Editing a nanobody against a Mesorhizobium fucosyltransferase domain protein

The target, a fucosyltransferase C-terminal domain-containing protein from an unclassified Mesorhizobium: MPDWHIVFNSASLFGLPVDIEASPNRTIFAIGEPPTKAHRAFHEGQGKNTIVLTSDAELAARQNAGRRFVLAPPITRSWSVNKTYDQLLVSEVVDKPLRLSWITSNIALLKGHRYRLAFLERLREELDFDLFGRGFRLIGDKWNALAPYRYSIAFENTRADYYFTEKLMDCFVAETMPIYYGSPAITRFFPSDSMVLIDPEDKNVIQKIQEIINSDLWKERRGAIREAKRLVLEKYNTFAYLAGFIESVQDKPLPPEIIHIDSPEVDFGIDE

The starting nanobody (VHH): EVQLVESGGGLVQAGGSLRLSCVASGITISLHIIAWYRQPPGNERDWVATIIDDSLYYADSVKGRFTVSRDNAKNTLYLQMNSLEPEDTATYYCWDFTSIIWGQGTLVTVSS

Folding the sequences together gives this model.
């Protein structure tokens, strides 16, 4: 049985070039980077006849250098809260005391970062909520900014149909209702009732958030949030997702060859 | 292992005061979010008070009467309960959101 090789983010070990001897159609580049032009080098994958799991729909519709591009959500990190799978399986939900948190940073390198920060400033002027993250109130375990809270803002820096991140999935595993801006197709992946969708361009968006956080919607929708949690733990879990994909592969392994792996870089000259 | 041990419960007349303690072991209390909950007889556990860093949060039913505090050197969370009412009768628990663990509880009975 040929071995499978998994390369996360098309990145070599510790940023140094490496050659591996591997069957190309048993070598997977699993891409967690956003599907933007600035990040395109990650989504291209490396080597001929290798497999690339990518949220970049344009690449998934084409063949490049004989690689097999497969449209998939990012599965390089399912949650960033400091909890194991076994700890998250414990389903004890307490009456949550606090209304709204937002875990984010002051990073402003790309257009999506600045768009998020602009919305943050609008929200801070009109609502009280607990703000955590780099450049604000530091937090060692994101769980502490979710578990006591009924709602949390999950605001993606990039919108693409197959692109959602731990920003959303951390909310679900903490059973905290996300107020979400991101993937236009998010309800293909999670129950529509598990989150509140927002549009920062809606002139009434802050009033809508005010009404939501003063409501019992988080408790009324607990069943849907628990189903979303189950999906994170059992379907979008990195290992479960990869195992399901691997089991679906039916072609014969190609002979092993040397595959050169070097770390791509973000092209900050492209500001998307 | 992680343990939370509550103490200071007892019988008190309406209008009286009690101070509850929650001693933590196996963790550093300042790195965790620990809250007071209470369970009135025959009812569900209700949130009472939480401290996050220097911010204090209280249920509406106890605001102005109860004060939550923390002594990091003693690894202990406190609940000072003043102007007690018969409706405050409950078993009081510490809950650690961070470790996902309850203490054993301490009973407070407020007589009229």
């Amino acid at each position: 049985m040929p071995d499978w090789h998994i390369v996360f983010n098309s990145a070599s070990l510790f940023g140094l070039p490496v050659d591996i001897e591997a069957s190309p159609n048993r070598t997977i580049f699993a891409i967690g980077e956003p599907p933007t032009k600035a990040h395109r080098a990650f989504h291209e994958g490396q080597g001929k006849n290798t497999i690339v799991l990518t949220s970049d729909a344009e690449l998934a519709a084409r063949q490049n250098a004989g690689r097999r591009f497969v449209l998939a959500p990012p599965i390089t990190r399912s949650w960033s809260v400091n909890k194991t799978y076994d700890q998250l399986l414990v389903s004890e939900v307490v009456d949550k005391p606090l209304r709204l948190s937002w875990i984010t940073s002051n990073i402003a390198l790309l257009k999506g970062h600045r768009y998020r920060l602009a919305f943050l400033e609008r929200l801070r002027e009109e609502l009280d909520f607990d703000l955590f993250g780099r450049g604000f109130r530091l937090i060692g375990d994101k769980w502490n900014a979710l578990a006591p809270y009924r709602y949390s803002i999950a605001f993606e820096n990039t919108r693409a149909d197959y692109y959602f991140t731990e920003k959303l999935m951390d909310c679900f595993v903490a059973e905290t209702m996300p107020i979400y801006y991101g993937s236009p197709a998010i309800t293909r992946f999670f129950p529509s009732d598990s989150m509140v969708l927002i549009d920062p361009e809606d002139k009434n968006v802050i009033q809508k958030i005010q009404e939501i956080i003063n409501s019992d919607l988080w408790k009324e929708r607990r069943g849907a949030i628990r189903e979303a949690k189950r999906l994170v733990l059992e379907k979008y879990n990195t290992f479960a997702y990869l195992a399901g994909f691997i089991e679906s592969v039916q072609d014969k392994p190609l002979p092993p060859e040397i595959i050169h792996i070097d770390s791509p870089e973000v092209d900050f000259g492209i500001d998307e | 292992e992680v343990q939370l041990v509550e103490s200071g419960g007892g019988l008190v007349q309406a209008g009286g005061s009690l101070r509850l303690s929650c001693v933590a072991s196996g963790i550093t209390i300042s790195l965790h979010i620990i809250a007071w909950y209470r369970q009135p007889p025959g009812n569900e556990r209700d949130w009472v008070a939480t401290i996050i860093d220097d911010s204090l949060y209280y249920a509406d039913s106890v605001k102005g009467r109860f004060t939550v505090s923390r002594d990091n050197a003693k690894n202990t969370l406190y609940l000072q309960m003043n102007s007690l009412e018969p409706e405050d009768t409950a078993t009081y628990y510490c809950w650690d959101f961070t470790s996902i663990i309850w203490g054993q509880g301490t009973l407070v009975t407020v007589s009229s």

The site on the target combined a loop stretch from E92 to L98, a patch formed by W143, N144, A147 and P148, and a flank carrying D130, F132 and R137. The binder met it with all three CDRs and several framework residues. Numbering runs sequentially along each chain and follows no antibody scheme. All structures and binding outcomes here came from computation, not measurement.

Trial 1. L31T changed a CDR1 residue whose backbone hydrogen-bonded to target N144. Predicted binding was essentially unchanged, and the starting design remained the running best. Threonine kept the bond, as might be expected of a contact made through the main chain.

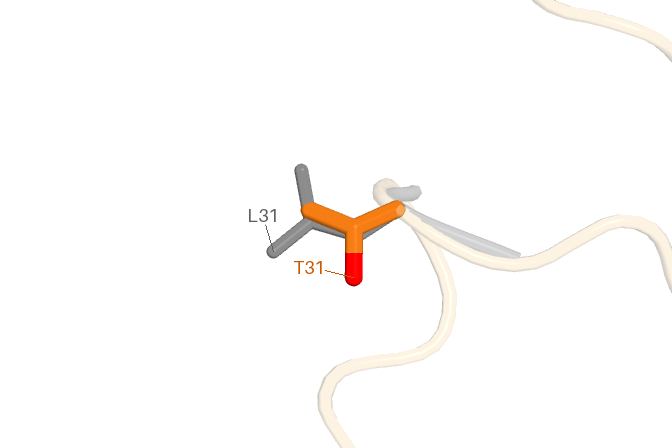
L31T, with no target residue near enough to draw; close-ups show old side chains in gray, new ones in orange and target residues in blue. Each close-up shows one of several predicted models, with close polar atoms joined by dashes; the description keeps to bonds found in a majority of the models.

Trial 2. I52L altered a CDR2 residue that only grazed target L98, R137 and Y149. The variant was about as good a predicted binder and was not kept. Leucine was similarly peripheral, so the swap probably had little packing to change. Binder Y57 lost its hydrogen bond to target D130 at no evident cost.

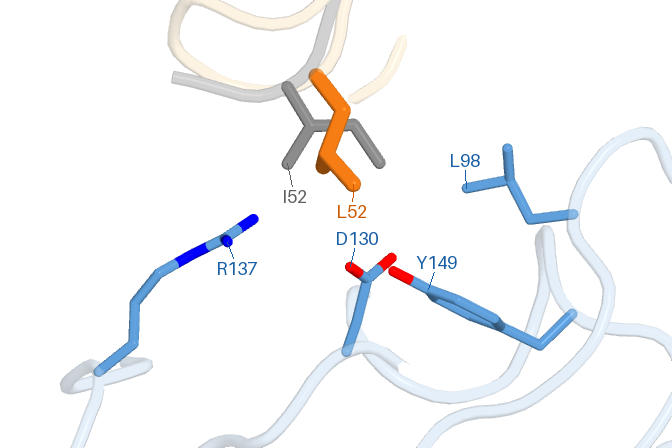
I52L with target L98, D130, R137 and Y149.

Trial 3. W95V replaced a CDR3 tryptophan that rested against target V94. The result was expected to be a far weaker binder and was dropped. No reliable pose emerged, so contacts could not explain the loss. A small, branched valine may have left neighbouring binder residues without the support of a ring.

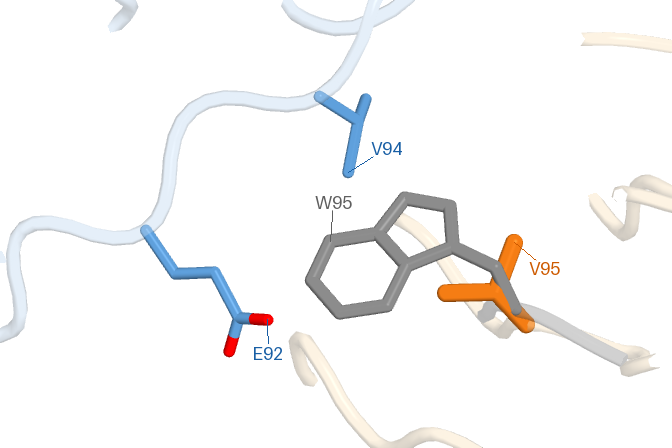
W95V, overlaid on the earlier design's pose, with target E92 and V94.

Trial 4. Y57L removed a CDR2 tyrosine that lay against target L98 and hydrogen-bonded to D130. Predicted binding stayed about level, so the running best stood. Leucine still reached L98, while other contacts came and went across the interface. Nonpolar contact seemed sufficient here, and the bond to D130 again looked dispensable.

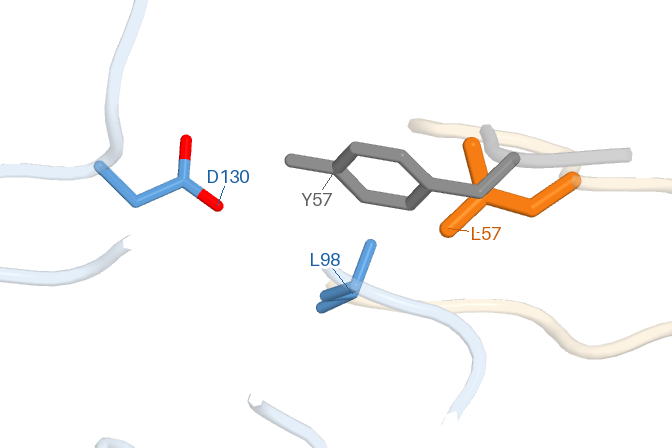
Y57L with target L98 and D130.

Trial 5. F97I changed a CDR3 phenylalanine that nestled among target V94, P97, A147 and P148, its backbone hydrogen-bonded to W143. Predicted binding was reduced, and the edit was set aside. Isoleucine held on to W143, A147 and P148 but lost V94 and P97. The shorter side chain apparently could not span both sides of this nonpolar patch.

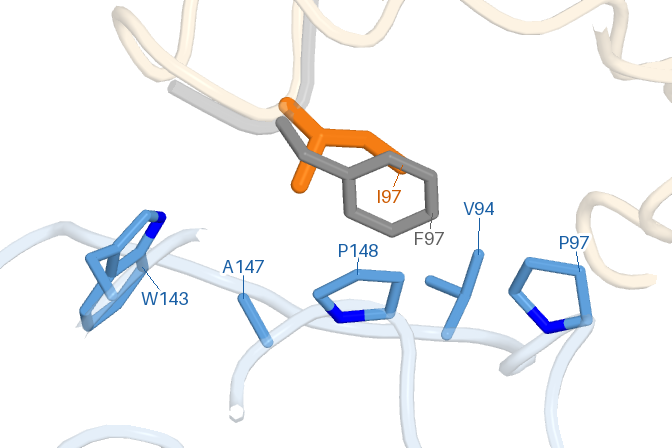
F97I with target V94, P97, W143, A147 and P148.

Trial 6. D53W and Y57M were made together in CDR2, where D53 had formed a salt bridge with target R137 and Y57 had touched L98 and D130. The pair gave a better predicted binder, which became the running best. W53 packed against target F132 and N144 and hydrogen-bonded to Y149, while M57 kept the L98 contact. A broad indole ring may have been worth more than a salt bridge competing with water, although neither edit was tested alone.

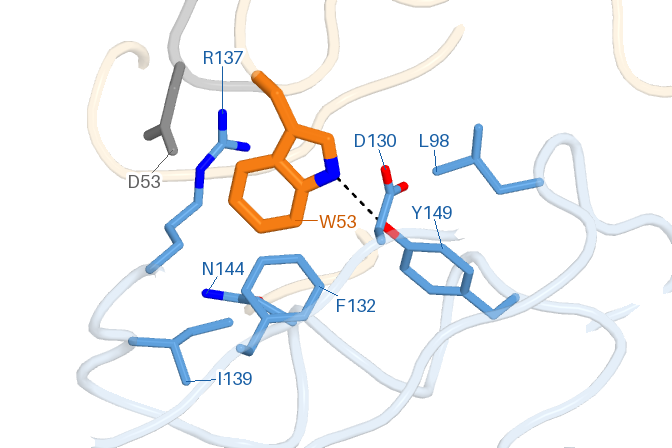
D53W with target L98, D130, F132, R137, I139, N144 and Y149.

Trial 7. W95Y returned to the CDR3 tryptophan, which in the running best leaned on target E92. Predicted binding improved, and the edit was carried forward with D53W and Y57M. Y95 made no persistent contact with the target, so direct contacts did not explain the gain. Taken with W95V, this suggested that an aromatic ring here supports the binder's own surface, with tyrosine perhaps fitting more comfortably.

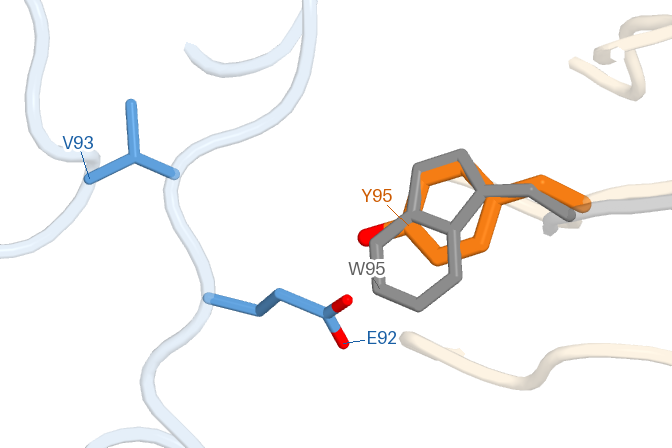
W95Y with target E92 and V93.

Trial 8. I33V was paired with F97I. In CDR1, I33 had packed against target N144 and P148, while F97 now contacted V94, W143, A147 and P148. The variant was expected to be a weaker binder and was not adopted. V33 lost P148 and I97 lost V94. Since F97I had been unfavorable alone, the effect of I33V remained uncertain.

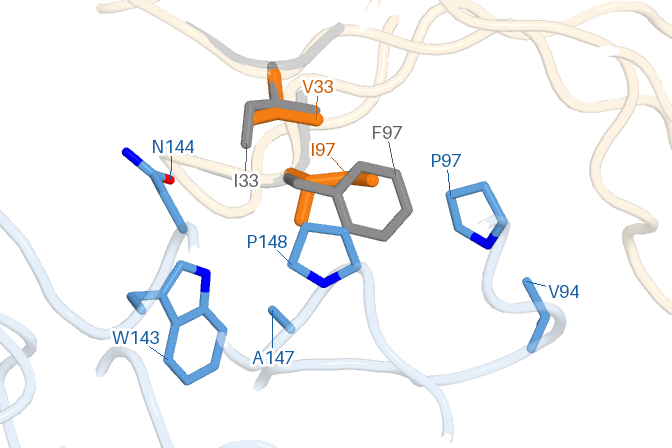
I33V and F97I with target V94, P97, W143, N144, A147 and P148.

Trial 9. D54L changed a CDR2 residue with no lasting target contact, and F97W enlarged the ring lying between target V94 and P148. Together they reduced predicted binding, leaving the running best in place. L54 also stayed clear of the target, while W97 picked up K96 and P97 but lost V94. The larger ring may have fitted poorly, though D54L could have contributed.

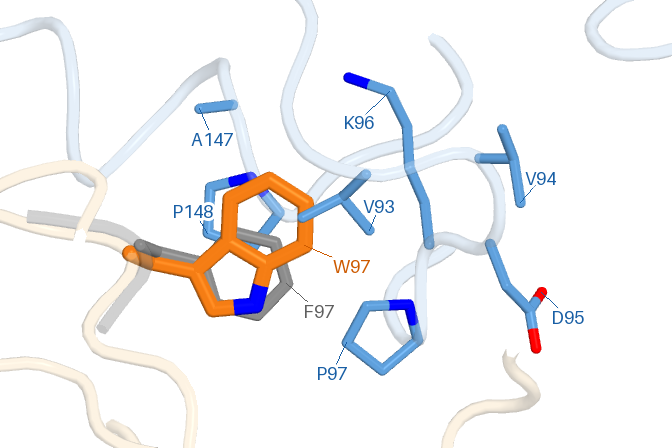
F97W with the target's V93 to P97 stretch, A147 and P148.

Trial 10. I33R put a long, charged side chain where isoleucine had met target N144 and P148. This made a much poorer predicted binder, and it was discarded. Arginine retained only N144. Beyond losing the proline contact, it probably brought bulk and an unpaired charge into a spot suited to a compact nonpolar group.

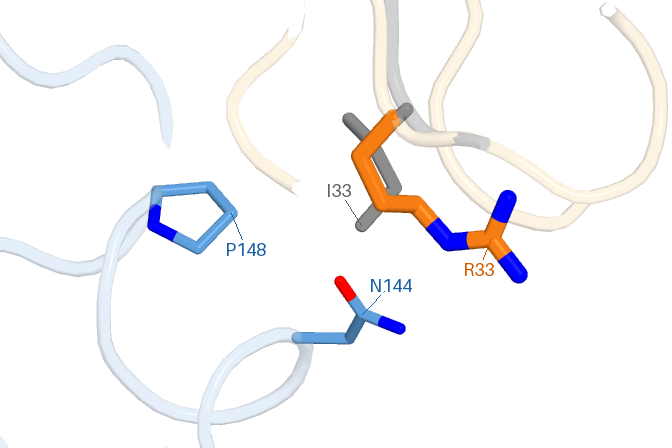
I33R with target N144 and P148.

Trial 11. F97Y added a hydroxyl to the ring that touched target V94, A147 and P148. Predicted binding was reduced, so phenylalanine stayed. Tyrosine lost V94, as isoleucine and tryptophan had, and a new salt bridge between binder E44 and target R222 did not make up the difference. The patch seemed to favor phenylalanine's particular shape and nonpolar tip.

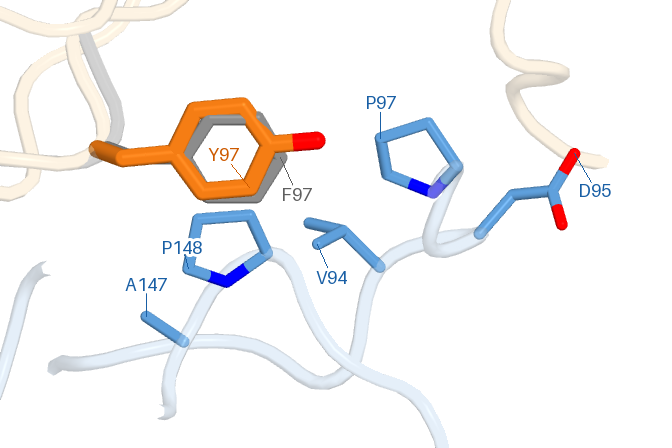
F97Y with target V94, D95, P97, A147 and P148.

Trial 12. W53Y and M57Y revisited CDR2. By now W53 lay against target F132, R137, I139 and N144 and hydrogen-bonded to Y149, while M57 touched L98. The double variant was a poorer predicted binder and was passed over. Y57 kept L98, but Y53 retained only F132 and R137. The smaller ring's reduced reach was a plausible cause, although the edits were not separated.

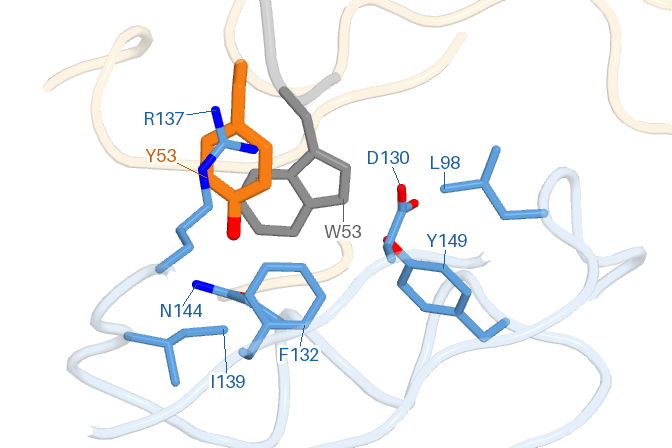
W53Y with target L98, D130, F132, R137, I139, N144 and Y149.

Trial 13. F97I was combined with I100L in CDR3, where F97 bridged target V94 and P148 and I100 lay against K83, Q87 and W143. The design was expected to be a weaker binder, and neither edit was kept. L100 preserved its neighbours and added target S91, but I97 again lost V94. Any benefit from leucine was evidently too small to offset F97I.

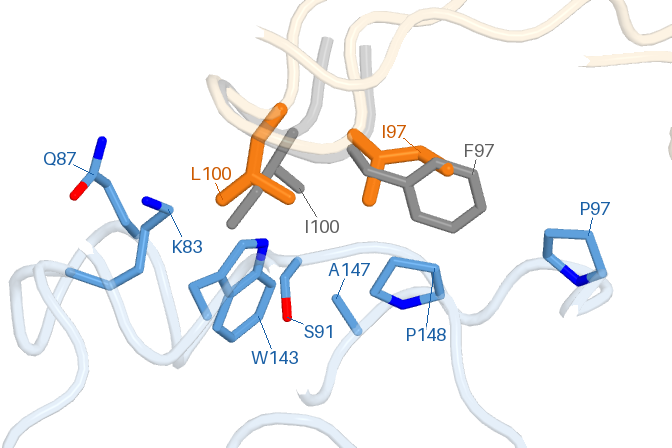
F97I and I100L with target K83, Q87, S91, P97, W143, A147 and P148.

Trial 14. I33N placed a polar amide at the CDR1 position that packed against target N144 and P148. Predicted binding was reduced, and the running best was retained. Asparagine only brushed those two residues. Like valine and arginine, it failed to sit firmly on P148, suggesting that isoleucine's length and nonpolar surface both mattered.

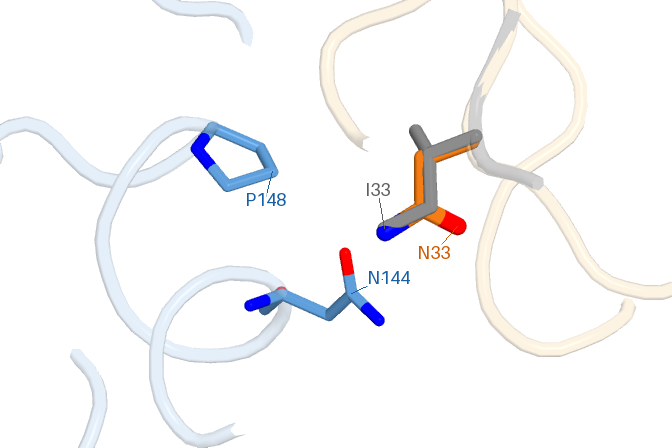
I33N with target N144 and P148.

The best design overall came from trial 7 and carried D53W, Y57M and W95Y: EVQLVESGGGLVQAGGSLRLSCVASGITISLHIIAWYRQPPGNERDWVATIIWDSLMYADSVKGRFTVSRDNAKNTLYLQMNSLEPEDTATYYCYDFTSIIWGQGTLVTVSS

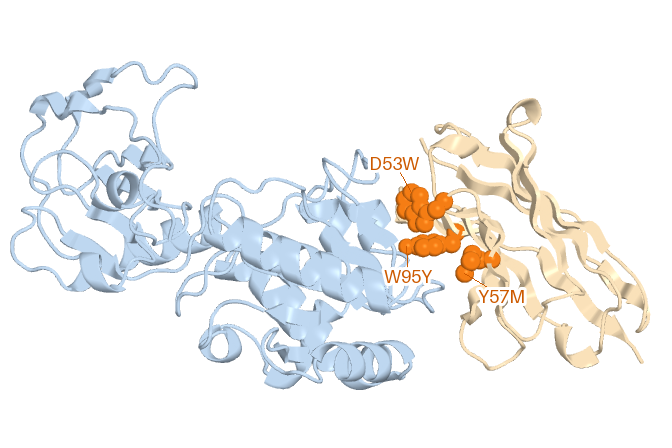
The final complex, with the target in pale blue, the binder in pale orange and side chains that differ from the start as orange spheres.

This design was a better predicted binder than the start, with a confidently modelled interface. Around the edited positions, binder Y37 and W47 hydrogen-bonded to target D95, T98 bonded to K83 and N144, and R45 and W102 engaged E92. Binder D46 sat near the like-charged target D95, a possible liability that went untested.

For this target, the predictions favored well-fitted nonpolar packing: phenylalanine at binder position 97 to span target V94, A147 and P148, and isoleucine at 33 against N144 and P148. They also favored tryptophan at 53, covering target F132 and I139 and bonding to Y149, though only as tested alongside M57. Position 95 did best with an aromatic ring, preferably tyrosine. Position 57 accepted different side chains that reached target L98, and 31 and 52 tolerated the swaps tried. The changes to avoid were valine at 95, charged or polar residues at 33, and replacements at 97 that gave up target V94.